# Designing a helical minibinder against an HxlR family regulator

A surface that mixes arginines with exposed hydrophobic side chains poses a double problem. A binder has to cover the nonpolar patches while compensating every charged or polar group that it strips of water. Our target, an HxlR family transcriptional regulator from Gammaproteobacteria, spreads such a surface across helices, strands and loops.

Target sequence: MANSKARRAENNLEKESSRAECGDMQSCPVTTAIDVIGGKWKVIILYQLRGKTLRFGELKRSIPRITQKMLTHQLRELEADKLITRHVYAEVPPKVEYTSTDLAERLNPALDLLCEWGSEYQKAHQD

Starting binder, 64 residues: SKEEKIKEAKKIYRKLYAKYKALGKELKKLRKEGKEEEADQIEDAMVILDMEMFNIEEEIKSLL

Modelled complex:
């Protein structure tokens, strides 16, 4: 009897602990991060913009497999999420530049860890 | 009317898209010729056209 109640309480605690940390997909901070920077290109774009100001063509060249259409789309979403700023200079011909925001730069330690993990994964699967 | 505003917006959009495609052809030519600064200038102009086209798309959505 006592062991049965303790086991049920432990099970409920585990479920509540899971729910409190990442149980609700809408409220879980990891889910928010994935919703914002998920996918292949956004993390790569933010990595390229670290401490830099780049034009569209420069950014595209730094990410060789991205298409112009995909880069345009990704930059629009990043701007909407306040992770980059688009600077339009009304000169002739016009110039457009991109920078990362302070919010985006707070991701840099995580981007470094992702890069490190990717490198370890590559080494583990070369052989 | 909403329908007349949408028709006018689509007309402007088609003109912008034609310019965008023409610049895309020039961009490919310039990149192939190694004229990178000229190509970057064309590409920046295309970014601006894309911004204008996106704004029109959002305007049309708001009228539907």

Every structure and binding effect described here is computed, not measured.

The binder meets the target mainly through its second helix. Each trial mutates the best design so far, called the parent. Of the residues discussed, those numbered 55 or higher belong to the target and the rest to the binder.

## Trial 1: E43K and M51W

On the binder's second helix, Glu43 rests against target Phe56, and Met51 against target Arg86 and Val88. After E43K and M51W, predicted binding deteriorates sharply, and the parent stays.

Lys43 keeps Phe56 and hydrogen-bonds to Gln68, while Trp51 leaves Val88 to lie against Leu75, Arg76 and Arg86. The indole may be too bulky for the methionine's place, though the lysine could also contribute.

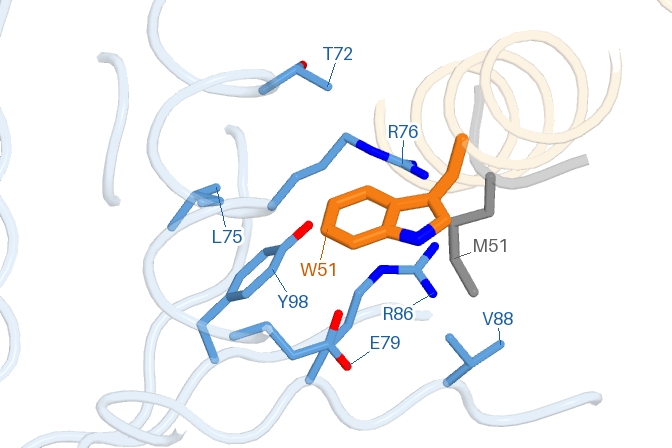
M51W near target Leu75, Arg76, Arg86 and Val88, with the old side chain gray, the new one orange and target residues blue. Throughout, dashed lines are the polar contacts of just the one model drawn; the text goes by what most predictions agree on, which may be fewer bonds.

## Trial 2: Q41Y, D44N and I48R

Binder Gln41 touches target Pro93, and Ile48 covers Pro94 and Val96. Between them, Asp44 forms a salt bridge with Arg55, contacts Lys95 and Val96, and hydrogen-bonds to the Val96 backbone. The sequence containing Q41Y, D44N and I48R is predicted to bind far more loosely and is dropped.

No reliable bound arrangement emerges. Removing a negative charge and adding a positive one plausibly suits this basic surface poorly.

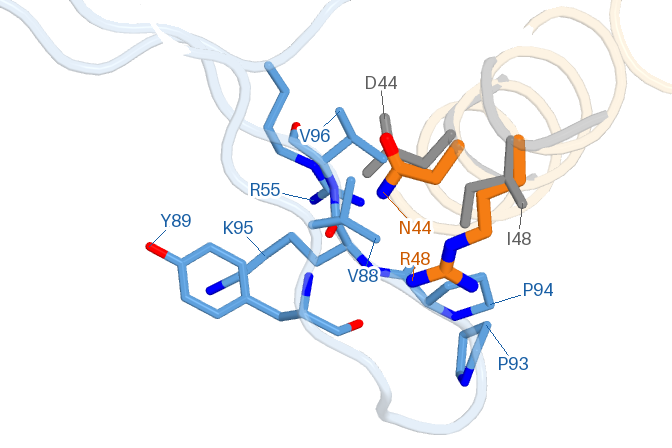
D44N and I48R, overlaid on the parent's pose, near target Arg55, Pro94 and Val96.

## Trial 3: Y20R and M51L

Tyr20, on the binder's first helix, grazes target Gln68, while Met51 lies against Arg86 and Val88. With Y20R and M51L, computed binding comes out about equal to that of the parent, which is retained.

Arg20 hydrogen-bonds to Gln68, Leu51 keeps only Arg86, and binder Asp50 loses its salt bridge to Arg76. Either these changes offset one another or each matters little.

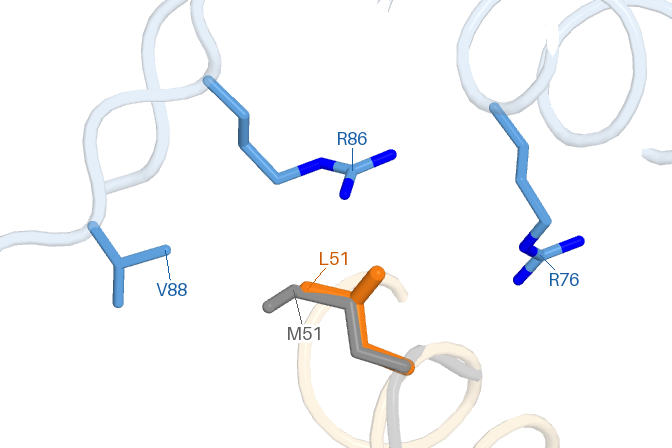
M51L beside target Arg76, Arg86 and Val88.

## Trial 4: I48Y and D50Q

Binder Ile48 sits on target Pro94 and Val96, and Asp50 touches Thr72 and pairs with Arg76. After I48Y and D50Q, modelled binding deteriorates greatly, so neither is kept.

Tyr48 exchanges Val96 for Val88, and Gln50 retains Thr72 without the salt bridge. That bridge also disappears in trial 3 at no net cost, which casts some suspicion on the tyrosine's fit.

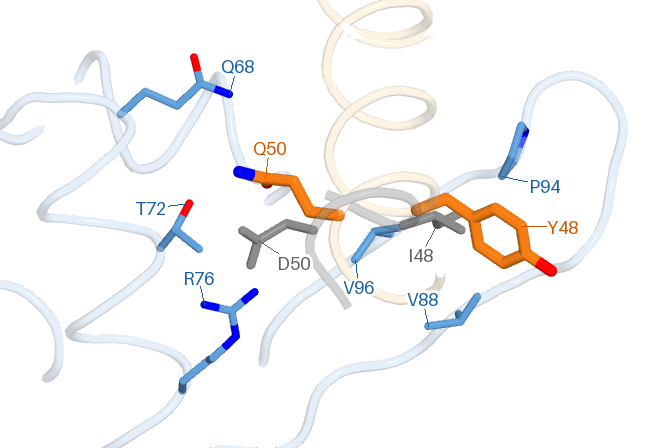
I48Y and D50Q among target Thr72, Arg76, Val88, Pro94 and Val96.

## Trial 5: E36M and A45K

Binder Glu36 pairs with target Arg61, whereas Ala45, further along the second helix, has no lasting target contact. The sequence containing E36M and A45K is predicted to bind about as tightly as the parent, which stays.

Met36 only brushes Arg61, as Lys45 does Pro94. The salt bridge from position 36 seems dispensable, perhaps because binder Asp40 also pairs with Arg61.

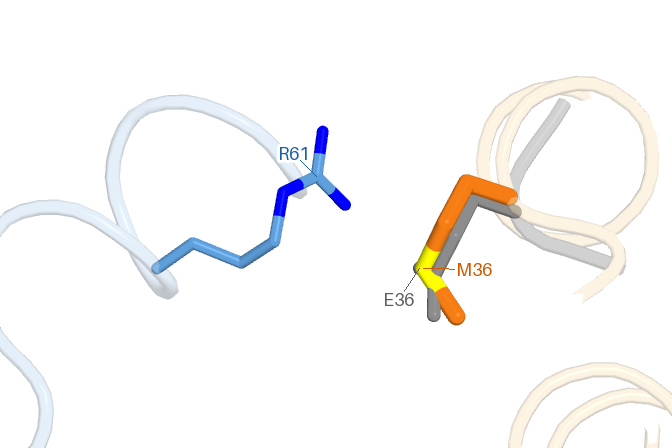
E36M next to target Arg61.

## Trial 6: D44N and V47L

Binder Asp44 engages target Arg55 and the Val96 backbone, and Val47 nestles against Phe56 and Val96. With D44N and V47L, predicted binding comes out much weaker than for the parent, and both are discarded.

The binder cannot be placed with confidence. Both mutations look conservative, but asparagine lacks the charge that complements Arg55, and leucine may crowd a space that fits valine.

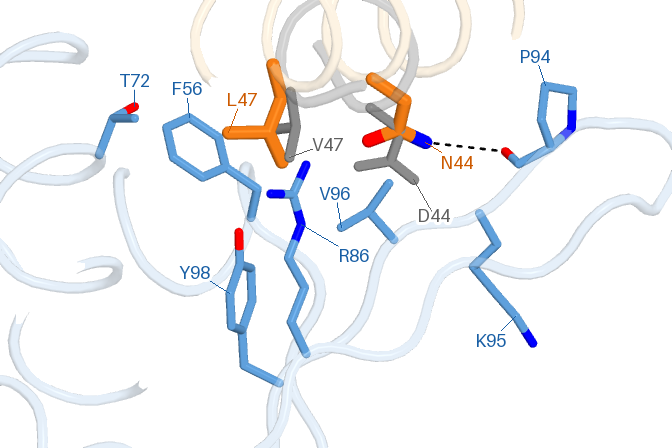
V47L and D44N near target Phe56, Lys95 and Val96.

## Trial 7: E43L and M46Q

Binder Glu43 lies against target Phe56, and Met46, a helical turn away, just reaches Gln68. After E43L and M46Q, predicted binding improves, and this design becomes the parent.

Leu43 contacts both Phe56 and Gln68, while Gln46 and binder Tyr20 now hydrogen-bond to Gln68. Removing a carboxylate from beside an aromatic ring may lower the cost of shedding water, and the new hydrogen bonds may also help. The two effects cannot be separated here.

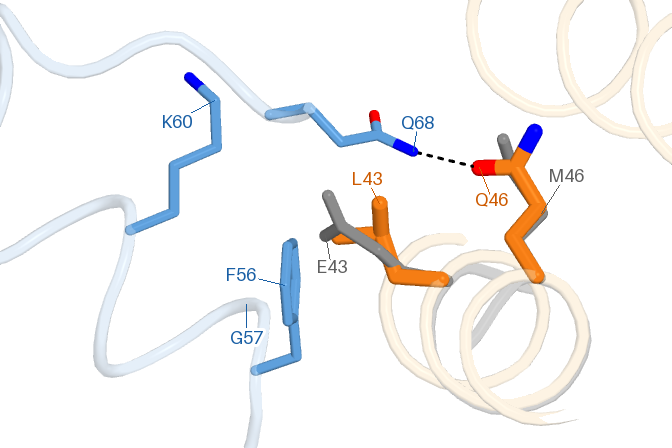
E43L and M46Q beside target Phe56 and Gln68.

## Trial 8: L27F and L43N

Leu27, on the binder's first helix, skims target Gln68, and Leu43 covers Phe56 and Gln68. The sequence containing L27F and L43N binds with essentially unchanged predicted tightness, so the parent stands.

Phe27 makes no persistent contact, and Asn43 touches only Phe56. Position 43 apparently can accept a neutral polar side chain of similar size to leucine.

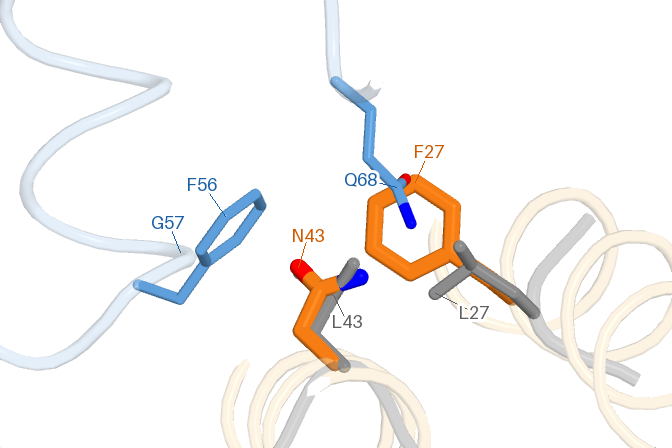
L43N and L27F with target Phe56, Gly57 and Gln68.

## Trial 9: L27H, D40S and D44L

Binder Leu27 lightly touches target Gln68, while Asp40 and Asp44 pair with Arg61 and Arg55, respectively. With L27H, D40S and D44L, computed binding comes out far weaker, and the parent is kept.

The variant has no dependable pose. Losing both carboxylates that face these arginines is a likely cause, and a leucine side chain cannot hydrogen-bond to the target backbone.

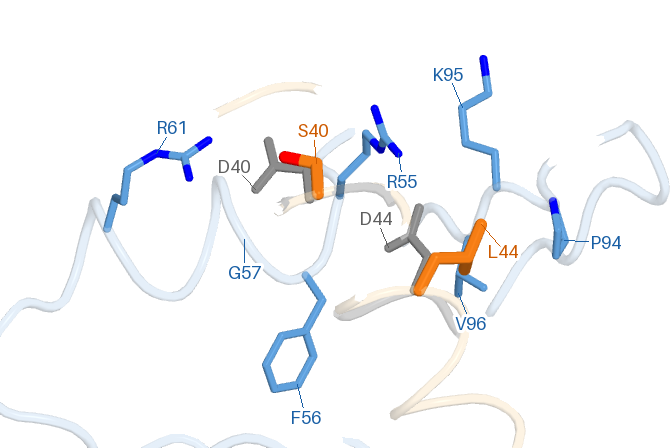
D44L and D40S, superimposed on the parent's pose, near target Arg55, Arg61 and Val96.

## Trial 10: R31E, E36I and E52Q

Binder Glu36 leans on target Arg61 and forms a salt bridge with it. Arg31 on the first helix and Glu52 on the second have no regular partner on the target. After R31E, E36I and E52Q, predicted binding improves, and all three pass into the new parent.

Ile36 only grazes Arg61, and Glu31 and Gln52 make no stable target contact, so the contacts do not explain the gain. Reversing the charge at position 31 might ease longer-range repulsion from the basic site.

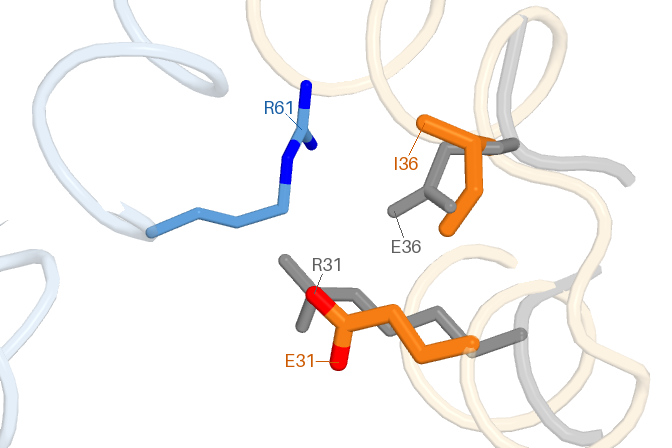
E36I and R31E with target Arg61.

## Trial 11: D40H, D44I and V47M

Binder Asp40 and Asp44 pair with target Arg61 and Arg55, and Val47 rests on Phe56 and Val96. The sequence containing D40H, D44I and V47M is expected to bind much more loosely and is set aside.

No convincing complex is found. As in trial 9, both aspartates are gone, which suggests a shared cause, although the longer methionine may add crowding.

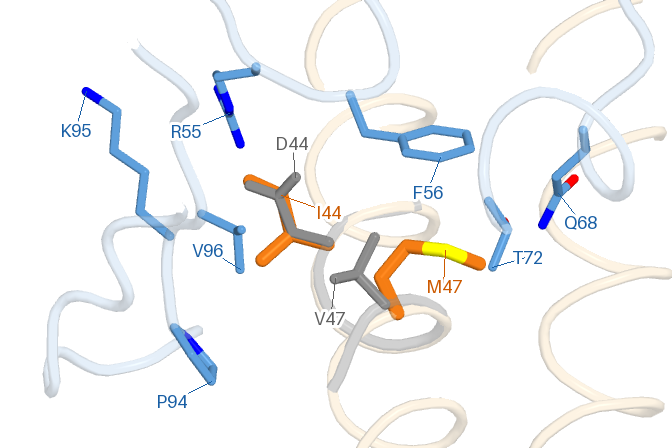
D44I and V47M, placed on the parent's pose, near target Arg55, Phe56 and Val96.

## Trial 12: I36E, L43E and D44N

Binder Ile36 brushes target Arg61, Leu43 covers Phe56 and Gln68, and Asp44 links Arg55 with the Val96 backbone. With the reversions I36E and L43E alongside D44N, modelled binding comes out far weaker than for the parent, which remains.

Glu36 regains Arg61, Glu43 and Glu31 pair with Lys60, and Asp40 picks up Arg55. Asn44 loses Arg55 and shifts its hydrogen bond to the Pro94 backbone. Extra salt bridges seemingly cannot replace the Asp44 arrangement, though the reversions may carry their own cost.

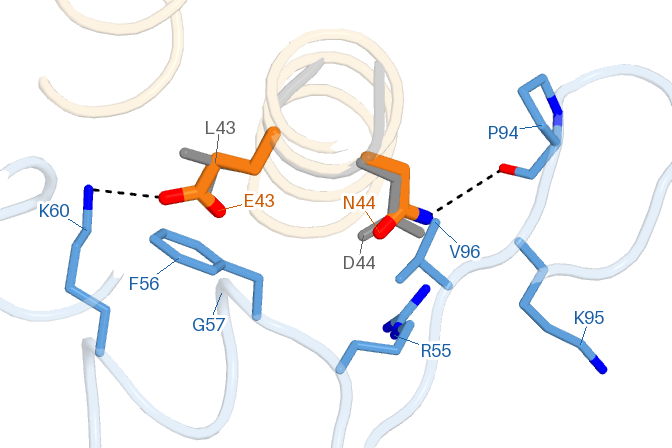
D44N and L43E among target Arg55, Phe56, Lys60, Pro94 and Val96.

## Trial 13: D40Y, Q46E and M51I

Binder Asp40 pairs with target Arg61, Gln46 hydrogen-bonds to Gln68, and Met51 spans Arg86 and Val88. After D40Y, Q46E and M51I, predicted binding deteriorates, and the parent is unchanged.

Tyr40 lies over Gly57 and Glu58, Glu46 preserves the hydrogen bond, and Ile51 reaches only Arg86. The missing Arg61 salt bridge is a plausible cause, possibly compounded by reduced packing at position 51.

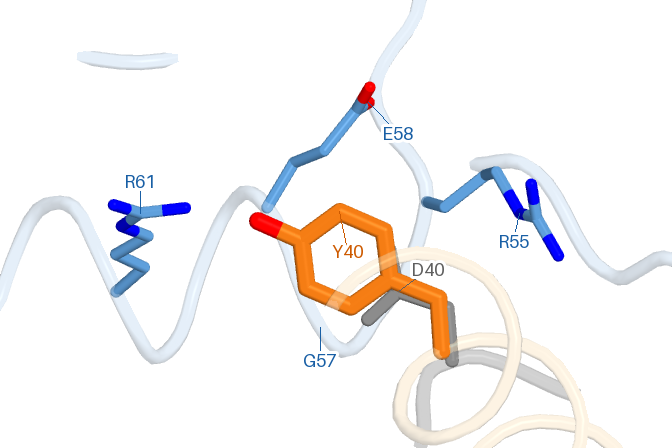
D40Y beside target Gly57, Glu58 and Arg61.

## Trial 14: L27I, L43Y and D44I

Binder Leu27 skims target Gln68, Leu43 meets Phe56 and Gln68, and Asp44 holds Arg55 and the Val96 backbone. The sequence containing L27I, L43Y and D44I is predicted to bind far more loosely and is not carried forward.

Its placement on the target is uncertain. Asp40 is present this time, which points toward the loss of Asp44, although the bulk of Tyr43 could matter too.

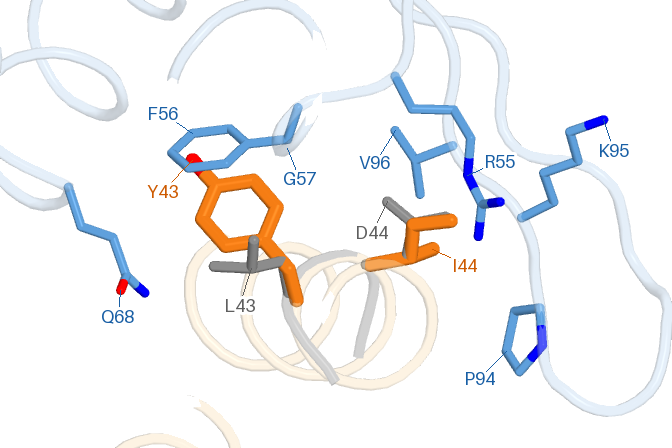
L43Y and D44I, overlaid on the parent's pose, near target Arg55, Phe56, Gln68 and Val96.

## Trial 15: L43M, V47R and D50F

Binder Leu43 contacts target Phe56 and Gln68, Val47 contacts Phe56 and Val96, and Asp50 touches Thr72 while pairing with Arg76. With L43M, V47R and D50F, computed binding comes out much weaker, and the parent stays.

Met43 trades Gln68 for Gly57, and Phe50 lies against Thr72 and Arg76 without a salt bridge. Arg47 keeps valine's neighbors and hydrogen-bonds to Thr72. Elsewhere, binder Tyr20 loses its bond to Gln68, and Met51 loses Val88. A long, charged side chain on the hydrophobic patch may be disturbing the surrounding fit.

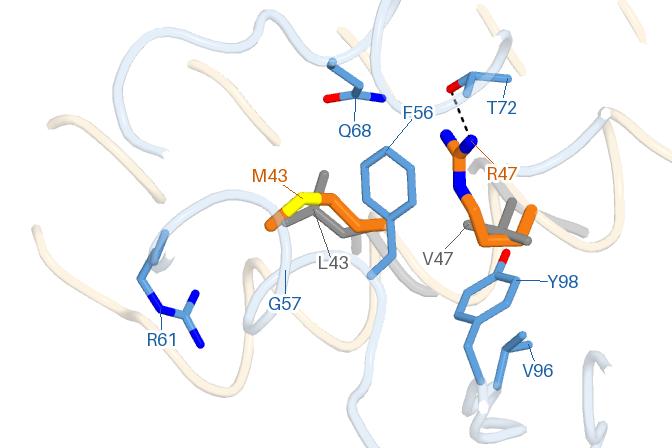
V47R and L43M among target Phe56, Gly57, Thr72 and Val96.

## Trial 16: D44T and M51Q

Binder Asp44 bonds to target Arg55 and the Val96 backbone, and Met51 covers Arg86 and Val88. After D44T and M51Q, predicted binding deteriorates steeply, so neither is adopted.

Thr44 still touches Lys95 and Val96 but makes neither polar interaction, and Gln51 swaps its packing for a hydrogen bond to Arg86. Packing alone appears insufficient at position 44, though the glutamine may share responsibility.

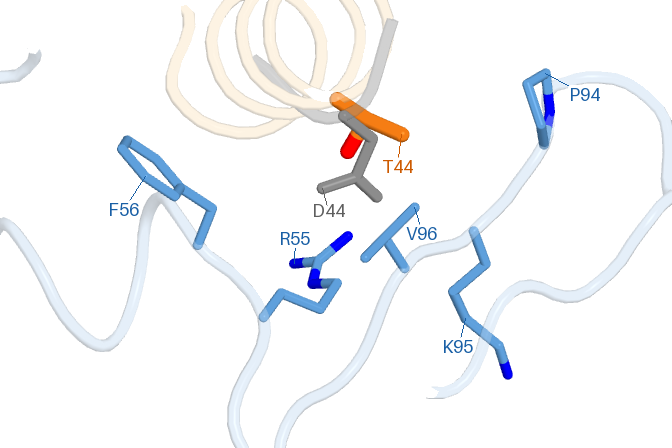
D44T beside target Arg55, Lys95 and Val96.

## The final design and what the target wants

The best design is that of trial 10, carrying R31E, E36I, E43L, M46Q and E52Q. It is predicted to bind far better than the starting binder, and its interface is modelled with confidence.

Final sequence: SKEEKIKEAKKIYRKLYAKYKALGKELKKLEKEGKIEEADQILDAQVILDMQMFNIEEEIKSLL

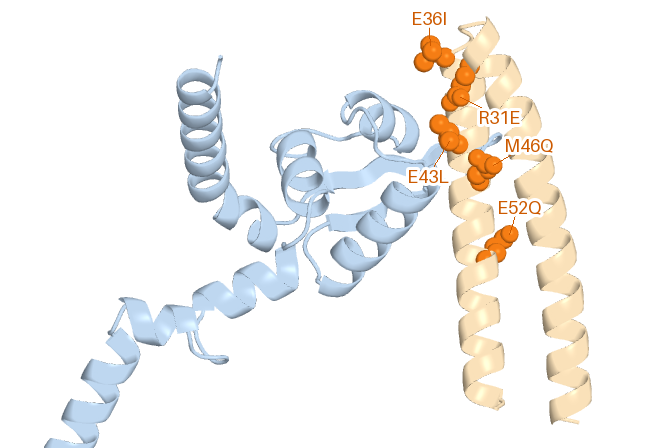
The final complex, with the target pale blue, the binder pale orange and side chains that differ from the start as orange spheres.

The predictions favor a helix that presents carboxylates to the target's arginines and compact nonpolar side chains to its hydrophobic patch. Binder Asp44 has the strongest case, since it satisfies both Arg55 and the Val96 backbone. Every variant that replaces it fares far worse, although each carries other mutations too. Binder Glu37, Asp40 and Asp50 extend the charge pairing to Arg55, Arg61 and Arg76, respectively.

For packing, the models favor binder Val47 and Ile48 over target Phe56, Pro94 and Val96, with flexible Met51 reaching Arg86 and Val88. Binder Gln41 and Phe54 add contacts with Pro93 and Arg76. A medium-sized neutral residue suits position 43, and hydrogen-bonding side chains at positions 20 and 46 suit target Gln68.

The predictions argue against removing the charges at binder positions 40 and 44, putting arginine at 47 or 48, or placing large aromatic rings at 48 or 51. They give little reason to pursue peripheral salt bridges such as the one from position 36, because where a charge sits appears to matter more than how many pairs form.